Antibody mutations against a TfoX N-terminal domain-containing protein

The surface this antibody Fv covers is made mostly of loops, together with a few strand residues, and it mixes aromatic and charged side chains. It belongs to a TfoX N-terminal domain-containing protein from unclassified Armatimonadota, and the sequence may be just one domain of that protein.

Target: MPNDKAQIEAWMAQMNAHTPVRTRAMFGGHGFYAGDIFFALADDNHLYFKVDDSNRADFESHGMEPFVPWPGAAPMGYYPLPTAILNDPEELGVWMDAAIAVAEANKKPARPRKKKA

Starting Fv: VH: EVKLEESGGGLVQPGGSMKLSCVASGFDLSNSIMNWVRQSPEKGLEWVAEIESKSDGGGTHYAESVKGRFTISRDDSKSSVYLQMNNLRPEDTGIYYCTRSVFMVLVYWGQGTLVTVSA VL: DIVLTQSPASLAVSLGQRATISCRASESVINPIADNLNWFQQKPGQPPKLLIYSASDRNSGVPARFSGSGSGTDFSLNIHPMEEDDIAMYFCQQSFSTPWTFGGGTKLEIK

A model of the two together, with the target as the first chain:
Amino acid sequence: MPNDKAQIEAWMAQMNAHTPVRTRAMFGGHGFYAGDIFFALADDNHLYFKVDDSNRADFESHGMEPFVPWPGAAPMGYYPLPTAILNDPEELGVWMDAAIAVAEANKKPARPRKKKA
Amino acid sequence: EVKLEESGGGLVQPGGSMKLSCVASGFDLSNSIMNWVRQSPEKGLEWVAEIESKSDGGGTHYAESVKGRFTISRDDSKSSVYLQMNNLRPEDTGIYYCTRSVFMVLVYWGQGTLVTVSA
Amino acid sequence: DIVLTQSPASLAVSLGQRATISCRASESVINPIADNLNWFQQKPGQPPKLLIYSASDRNSGVPARFSGSGSGTDFSLNIHPMEEDDIAMYFCQQSFSTPWTFGGGTKLEIK
Repeated sequence: MPNDKAQIEAWMAQMNAHTPVRTRAMFGGHGFYAGDIFFALADDNHLYFKVDDSNRADFESHGMEPFVPWPGAAPMGYYPLPTAILNDPEELGVWMDAAIAVAEANKKPARPRKKKA
Repeated sequence: EVKLEESGGGLVQPGGSMKLSCVASGFDLSNSIMNWVRQSPEKGLEWVAEIESKSDGGGTHYAESVKGRFTISRDDSKSSVYLQMNNLRPEDTGIYYCTRSVFMVLVYWGQGTLVTVSA
Repeated sequence: DIVLTQSPASLAVSLGQRATISCRASESVINPIADNLNWFQQKPGQPPKLLIYSASDRNSGVPARFSGSGSGTDFSLNIHPMEEDDIAMYFCQQSFSTPWTFGGGTKLEIK
């Protein structure tokens, strides 16, 4: 099952306790935004946060591995949020701020024009 | 192993009707977004219709050229997706592929079934 | 609707050389996740086969001689070195907004 409506609502309540978050059904699941910053997604009843080199170690220290949308696809820059973090409001806020910062820094700008081959 | 197997194509006269079937295996159809894509020499590859997973409401979407004439549906208990085509026109002629999209990518394709609309 | 313009329509490349196919979108196909431009290969009598998704990510089993590049509106598929097995039609496709649309295709042959 992709995502349970009640589960989405529960995650929204937990995250909104820290900062305003909105959700939108998309990508075959749900996306989560802080303002205009897409920082998290939900798939198959798992919540994933945006990751780059700045916060990857946090997720890896909890044994998390990157999201792979289908067998053989490249890993995406999203990792499952550890349950221990989700259930700790102070830590959840810290990890949300990091993911939002990663997403803001990595927001795709217009690509430089064609490069020489 | 994901498999998609289309059937139901054939020769039909303009104004006629035809129903295509796609039997899916190797994945949970109920959680999947499914599409029909057709191909003809004149128009190339053309997305035709999409049906969302049941848990996301089962919404359907159509290319403008087929709205009102084609209906996509699913029967998850039979692992099947269908395309009901009514009021067929010669320009609907082509090979019809059942496809599964994942994260908006058309990852899995069937072998296709030929539909020929000719007087 | 987003129009995808492929060029060239036909291309002949010597074995071992580089083939480059271009795709231009009439509007940007970028969203928070990716550049939503995909590449498909189609051999006679077969369905299209996914080669590249999100502009540059190779699907499982696709040889490294295939590479995709570009962002926003301008995209390229490169095949280097060209091999006999690569004779096929190639299509770009956008999955940014419905209706999803395809390029007109490029026929790739050995010179």

All structures and binding changes here are a model's predictions, not measurements. H: and L: mark heavy- and light-chain residues, numbered sequentially along each chain; target residues have no prefix. Each variant is built on and compared with the incumbent, the best design so far.

1. What happens with L:P32V in CDR-L1 and L:Y53L in the framework? Result: The pair is predicted to weaken binding greatly, so the starting design stays. In that design, L:Pro32 rests against Phe38, while L:Tyr53 lies against Trp70 and Ala73 and hydrogen-bonds to the Ala74 backbone. Valine lacks proline's backbone constraint, and leucine has no hydroxyl. Either loss could matter, but the variant cannot be placed reliably on the target.

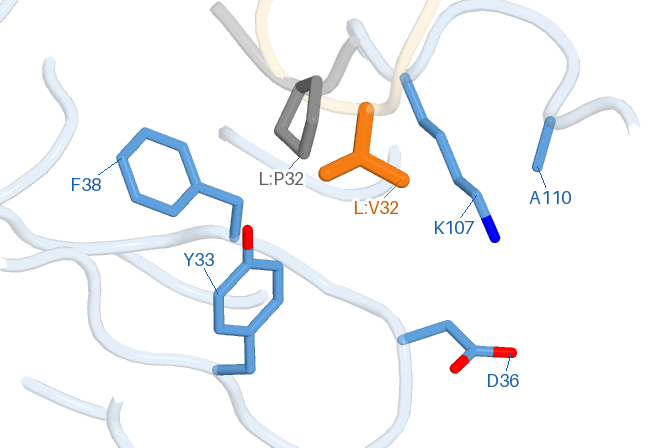
L:P32V near Tyr33, Asp36 and Phe38, with the old side chain gray, the new one orange and target residues blue. Here and below, any dashes link polar atoms that lie close in one sampled model; the discussion ignores those that don't recur across predictions.

2. How do H:D56G in CDR-H2 and L:N59G in CDR-L2 fare? Result: They are predicted to be deleterious and are dropped. H:Asp56 only grazes Gly28, but L:Asn59 hydrogen-bonds to Trp70. Glycine removes these side chains and may loosen the loops, although the modelled binding mode is too uncertain to confirm this.

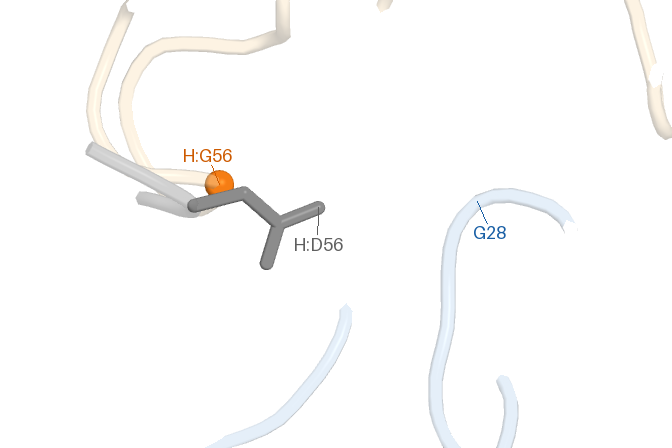
H:D56G near Gly28, with the variant laid onto the earlier design's pose.

3. What is the effect of H:S53K and H:D56N, both in CDR-H2? Result: This variant is predicted to strengthen binding and becomes the incumbent. H:Asn56 hydrogen-bonds to the Gly28 backbone, which aspartate only brushed; unlike a carboxylate, its amide can donate a hydrogen bond. H:Lys53 just reaches Gly28 and Asp43, where serine had no lasting contact. A more positive loop plausibly suits this acidic neighbourhood.

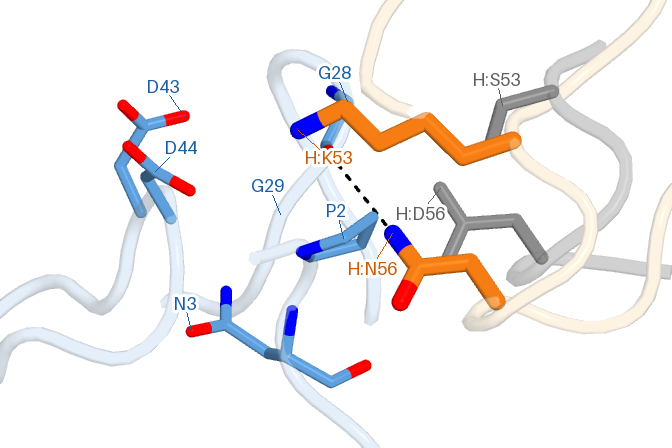
H:S53K and H:D56N near Gly28, Gly29, Asp43 and Asp44.

4. What follows from H:I33P in CDR-H1, L:P32N in CDR-L1 and L:S97A in CDR-L3? Result: The set is predicted to destabilize the complex severely and is discarded. Locally little changes: H:Pro33 still skims Gly28, L:Asn32 still meets Phe38, and L:Ala97, like the serine, stays clear of the target. However, the antibody shifts, losing the H:Asn56 bond to Gly28 and the packing of H:Phe103 on Asp43 and L:Ile33 on Met76. Adding one proline and removing another may reshape the loops.

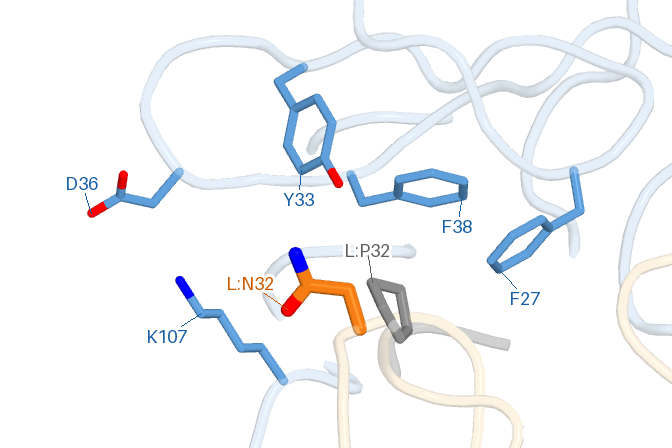
L:P32N near Phe27, Tyr33 and Phe38.

5. What about H:Y108I in CDR-H3 with L:P32R in CDR-L1? Result: They are predicted to be very harmful, and the incumbent holds. H:Tyr108 lightly touches Trp70 and Pro71, and L:Pro32 sits on Phe38. A long, charged arginine may be a poor substitute for that compact ring, but the model finds no dependable placement, so the cause remains open.

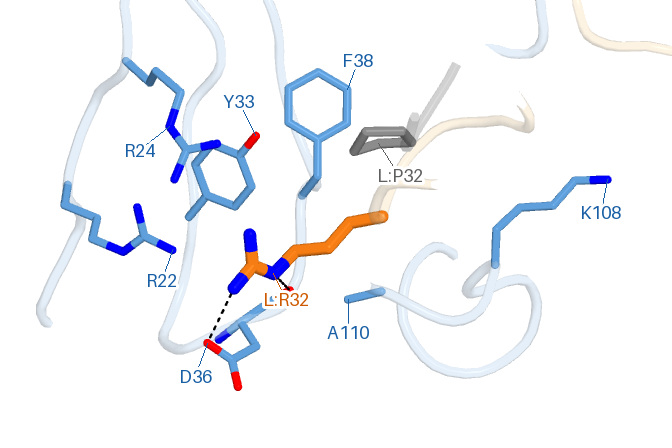
L:P32R near Arg22, Arg24, Tyr33 and Phe38.

6. How does the complex respond to H:G57D in CDR-H2 and L:N59Q in CDR-L2? Result: The mutations are predicted to be beneficial, and both are carried forward. L:Gln59 keeps asparagine's hydrogen bond to Trp70, and H:57 makes no steady contact before or after. The longer amide might reach Trp70 more comfortably, but the contacts do not explain the gain.

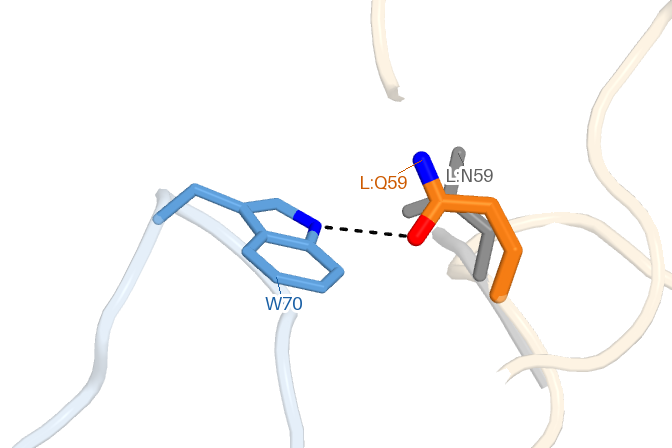
L:N59Q beside Trp70.

7. What do H:S55A in CDR-H2, L:I30S in CDR-L1 and L:Y53T in the framework do? Result: Together they are predicted to weaken binding sharply, and none is kept. L:Thr53 still touches Trp70 but loses tyrosine's contact with Ala73 and bond to Ala74, probably because it is too short. L:Ser30 gives up a faint contact with Lys108 and Pro109, while H:Ala55 brushes Pro2 and Asp4, where serine has no steady hold in this incumbent. New contacts from L:Leu50 to Trp70, L:Asp57 to Ala74 and L:Ser60 to Gly72 do not compensate.

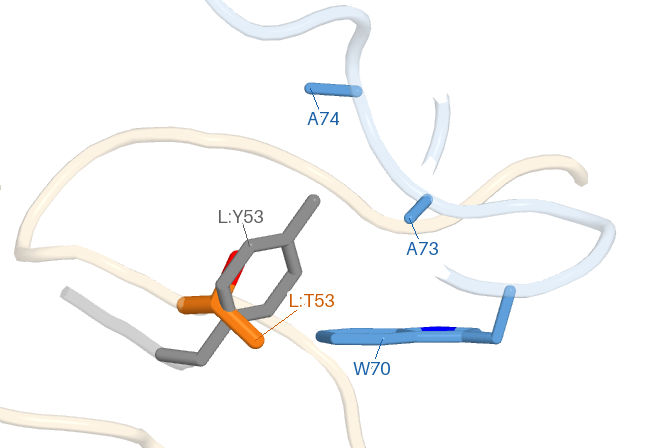
L:Y53T near Trp70, Ala73 and Ala74.

8. What comes of H:K53R in CDR-H2 and H:V105A in CDR-H3? Result: The pair is predicted to destabilize the complex and is set aside. In the incumbent, H:Lys53 now forms a salt bridge with Asp43 and a hydrogen bond to the Gly28 backbone. Arginine retains only the salt bridge, so charge alone may not suffice. H:Ala105 still meets Trp70, though with less nonpolar surface than valine, which could also contribute.

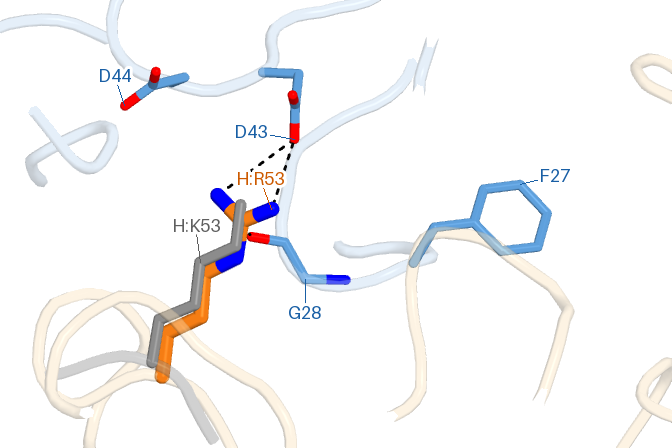
H:K53R near Gly28, Asp43 and Asp44.

9. How does H:D57A in CDR-H2 fare with L:I30K and L:A34V in CDR-L1? Result: The combination is predicted to be harmful, leaving the incumbent unchanged. Light contacts vanish, from L:Ile30 to Lys108 and Pro109 and from L:Ala34 to Lys108. A lysine may be unwelcome near the target's basic tail. H:57 remains out of contact, so any role for it is presumably indirect.

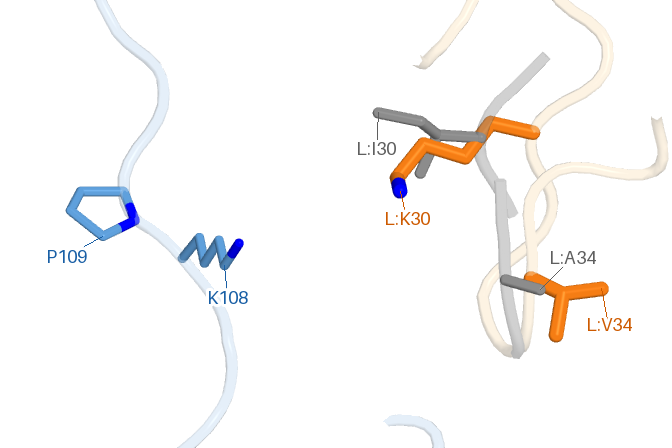
L:I30K and L:A34V near Lys108 and Pro109.

10. What is the outcome of H:N56F in CDR-H2 and H:V102I in CDR-H3? Result: This variant is predicted to weaken binding and is not retained. H:Phe56 lies against Gly28, Gly29 and His30 but cannot make asparagine's bond to the Gly28 backbone. H:Ile102 adds Pro69 to valine's Trp70 contact, while H:Phe103 loses Pro69. The extra packing apparently does not repay these losses.

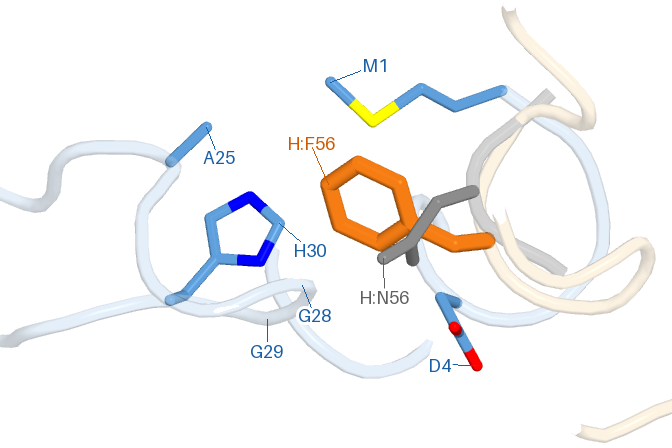
H:N56F near Gly28, Gly29 and His30.

11. What happens when H:E52Q in CDR-H2 joins H:F103M and H:M104D in CDR-H3? Result: The three are predicted to stabilize the complex, giving a new incumbent. Their partners are unchanged: H:Met103 nestles among Phe27, Phe67, Pro69 and Met76, H:Asp104 lies against Phe27, and H:Gln52 grazes Gly28. Flexible methionine may fit the hydrophobic pocket better, and glutamine removes a negative charge from the loop facing Asp43. The contacts cannot show which mutation helps.

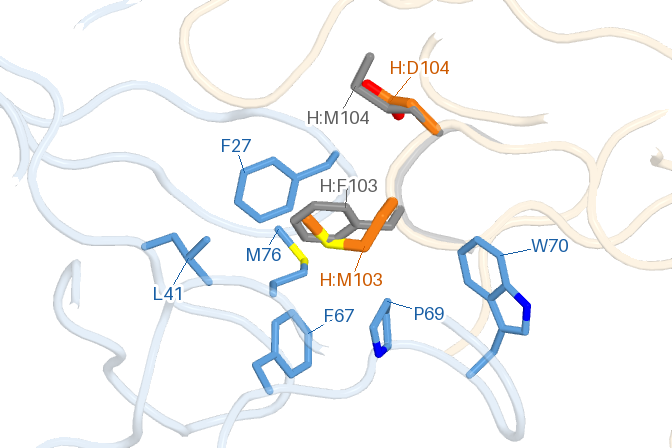
H:F103M and H:M104D near Phe27, Phe67, Pro69 and Met76.

12. What is the effect of H:V102L in CDR-H3, L:S28D in CDR-L1 and L:F96L in CDR-L3? Result: They are predicted to be roughly neutral, so the incumbent stands. H:Leu102 keeps Trp70 but loses Pro69, which valine touches in this incumbent. L:Asp28 gains a faint contact with Arg111, and L:96 stays off the target. These small changes may be unimportant or may cancel.

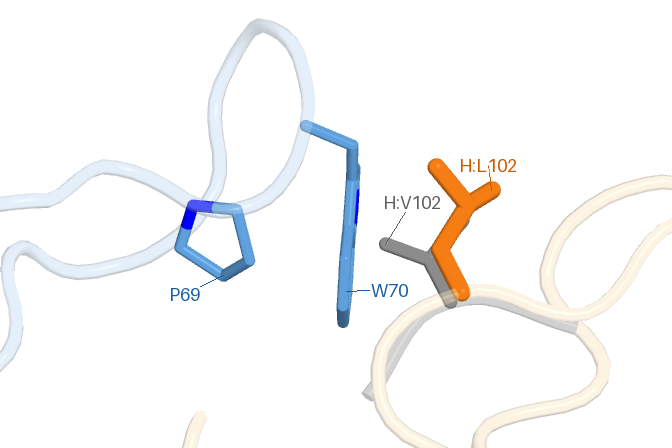
H:V102L near Pro69 and Trp70.

13. What follows from H:S55F in CDR-H2, L:I33V in CDR-L1 and L:Y53F in the framework? Result: The set is predicted to be strongly deleterious and is dropped. H:Ser55 now hydrogen-bonds to Asp4; phenylalanine instead leans on Pro2, as does H:Asn31. The shorter L:Val33 keeps Phe27 and Phe38 but loses Tyr78. L:Phe53 lies against Trp70, Ala73 and Ala74 but lacks the hydroxyl for bonding to Ala74. Any of these losses could contribute.

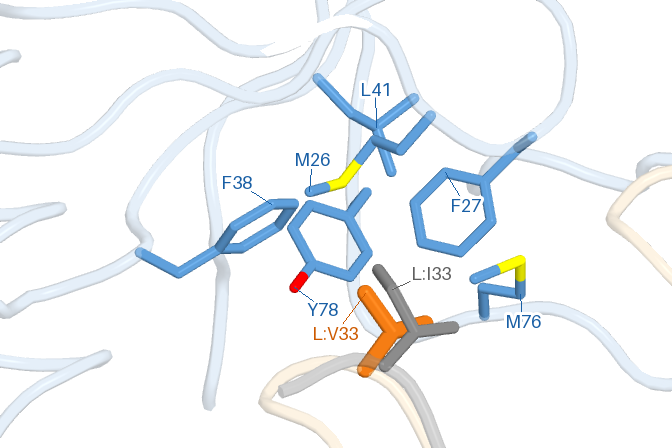
L:I33V near Phe27, Phe38 and Tyr78.

14. What do H:S55G in CDR-H2 and H:D104A in CDR-H3 do? Result: A large weakening of binding is predicted, and neither is kept. H:Gly55 loses serine's packing and hydrogen bond with Asp4, and H:Ala104 no longer reaches Phe27. Both replacements are probably too small to engage the target.

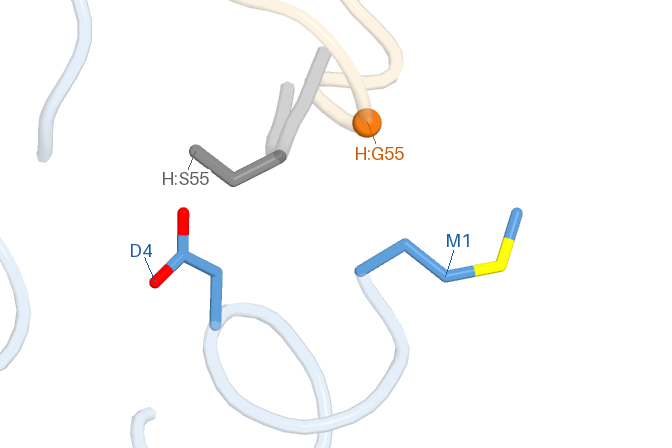
H:S55G near Met1 and Asp4.

The best design overall is variant 11, which is predicted to bind far more strongly than the start and has a confidently modelled interface. It carries H:E52Q, H:S53K, H:D56N, H:G57D, H:F103M, H:M104D and L:N59Q.

Final Fv: VH: EVKLEESGGGLVQPGGSMKLSCVASGFDLSNSIMNWVRQSPEKGLEWVAEIQKKSNDGGTHYAESVKGRFTISRDDSKSSVYLQMNNLRPEDTGIYYCTRSVMDVLVYWGQGTLVTVSA VL: DIVLTQSPASLAVSLGQRATISCRASESVINPIADNLNWFQQKPGQPPKLLIYSASDRQSGVPARFSGSGSGTDFSLNIHPMEEDDIAMYFCQQSFSTPWTFGGGTKLEIK

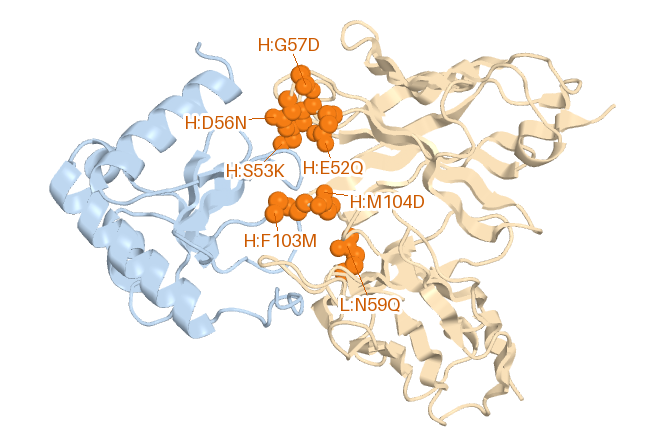
The whole final complex, with the target pale blue, the binder pale orange and side chains that differ from the start as orange spheres.

What does this target want from a binder? Since the mutations come in groups, each position's role is an inference. The predictions favor a hydrophobic core: methionine at H:103 among Phe27, Phe67, Pro69 and Met76, valines at H:102, H:105 and H:107 against Trp70, and L:Pro32 and L:Ile33 on Phe38. H:104 appears to need enough length to reach Phe27.

Around that core, they favor well-placed polar groups: H:Lys53 for Asp43 and Gly28, H:Asn56 for the Gly28 backbone, H:Ser55 for Asp4, L:Tyr53 for the Ala74 backbone and L:Gln59 for Trp70. In the final model, H:Asn31 also bonds to Asp44 and L:Asp35 pairs with Lys108. The predictions argue against trading such hydrogen bonds for packing alone, cutting contact residues down to glycine or alanine, and replacing L:Pro32, L:Tyr53 or H:Ser55, since every variant that alters one of those three is expected to bind far more weakly.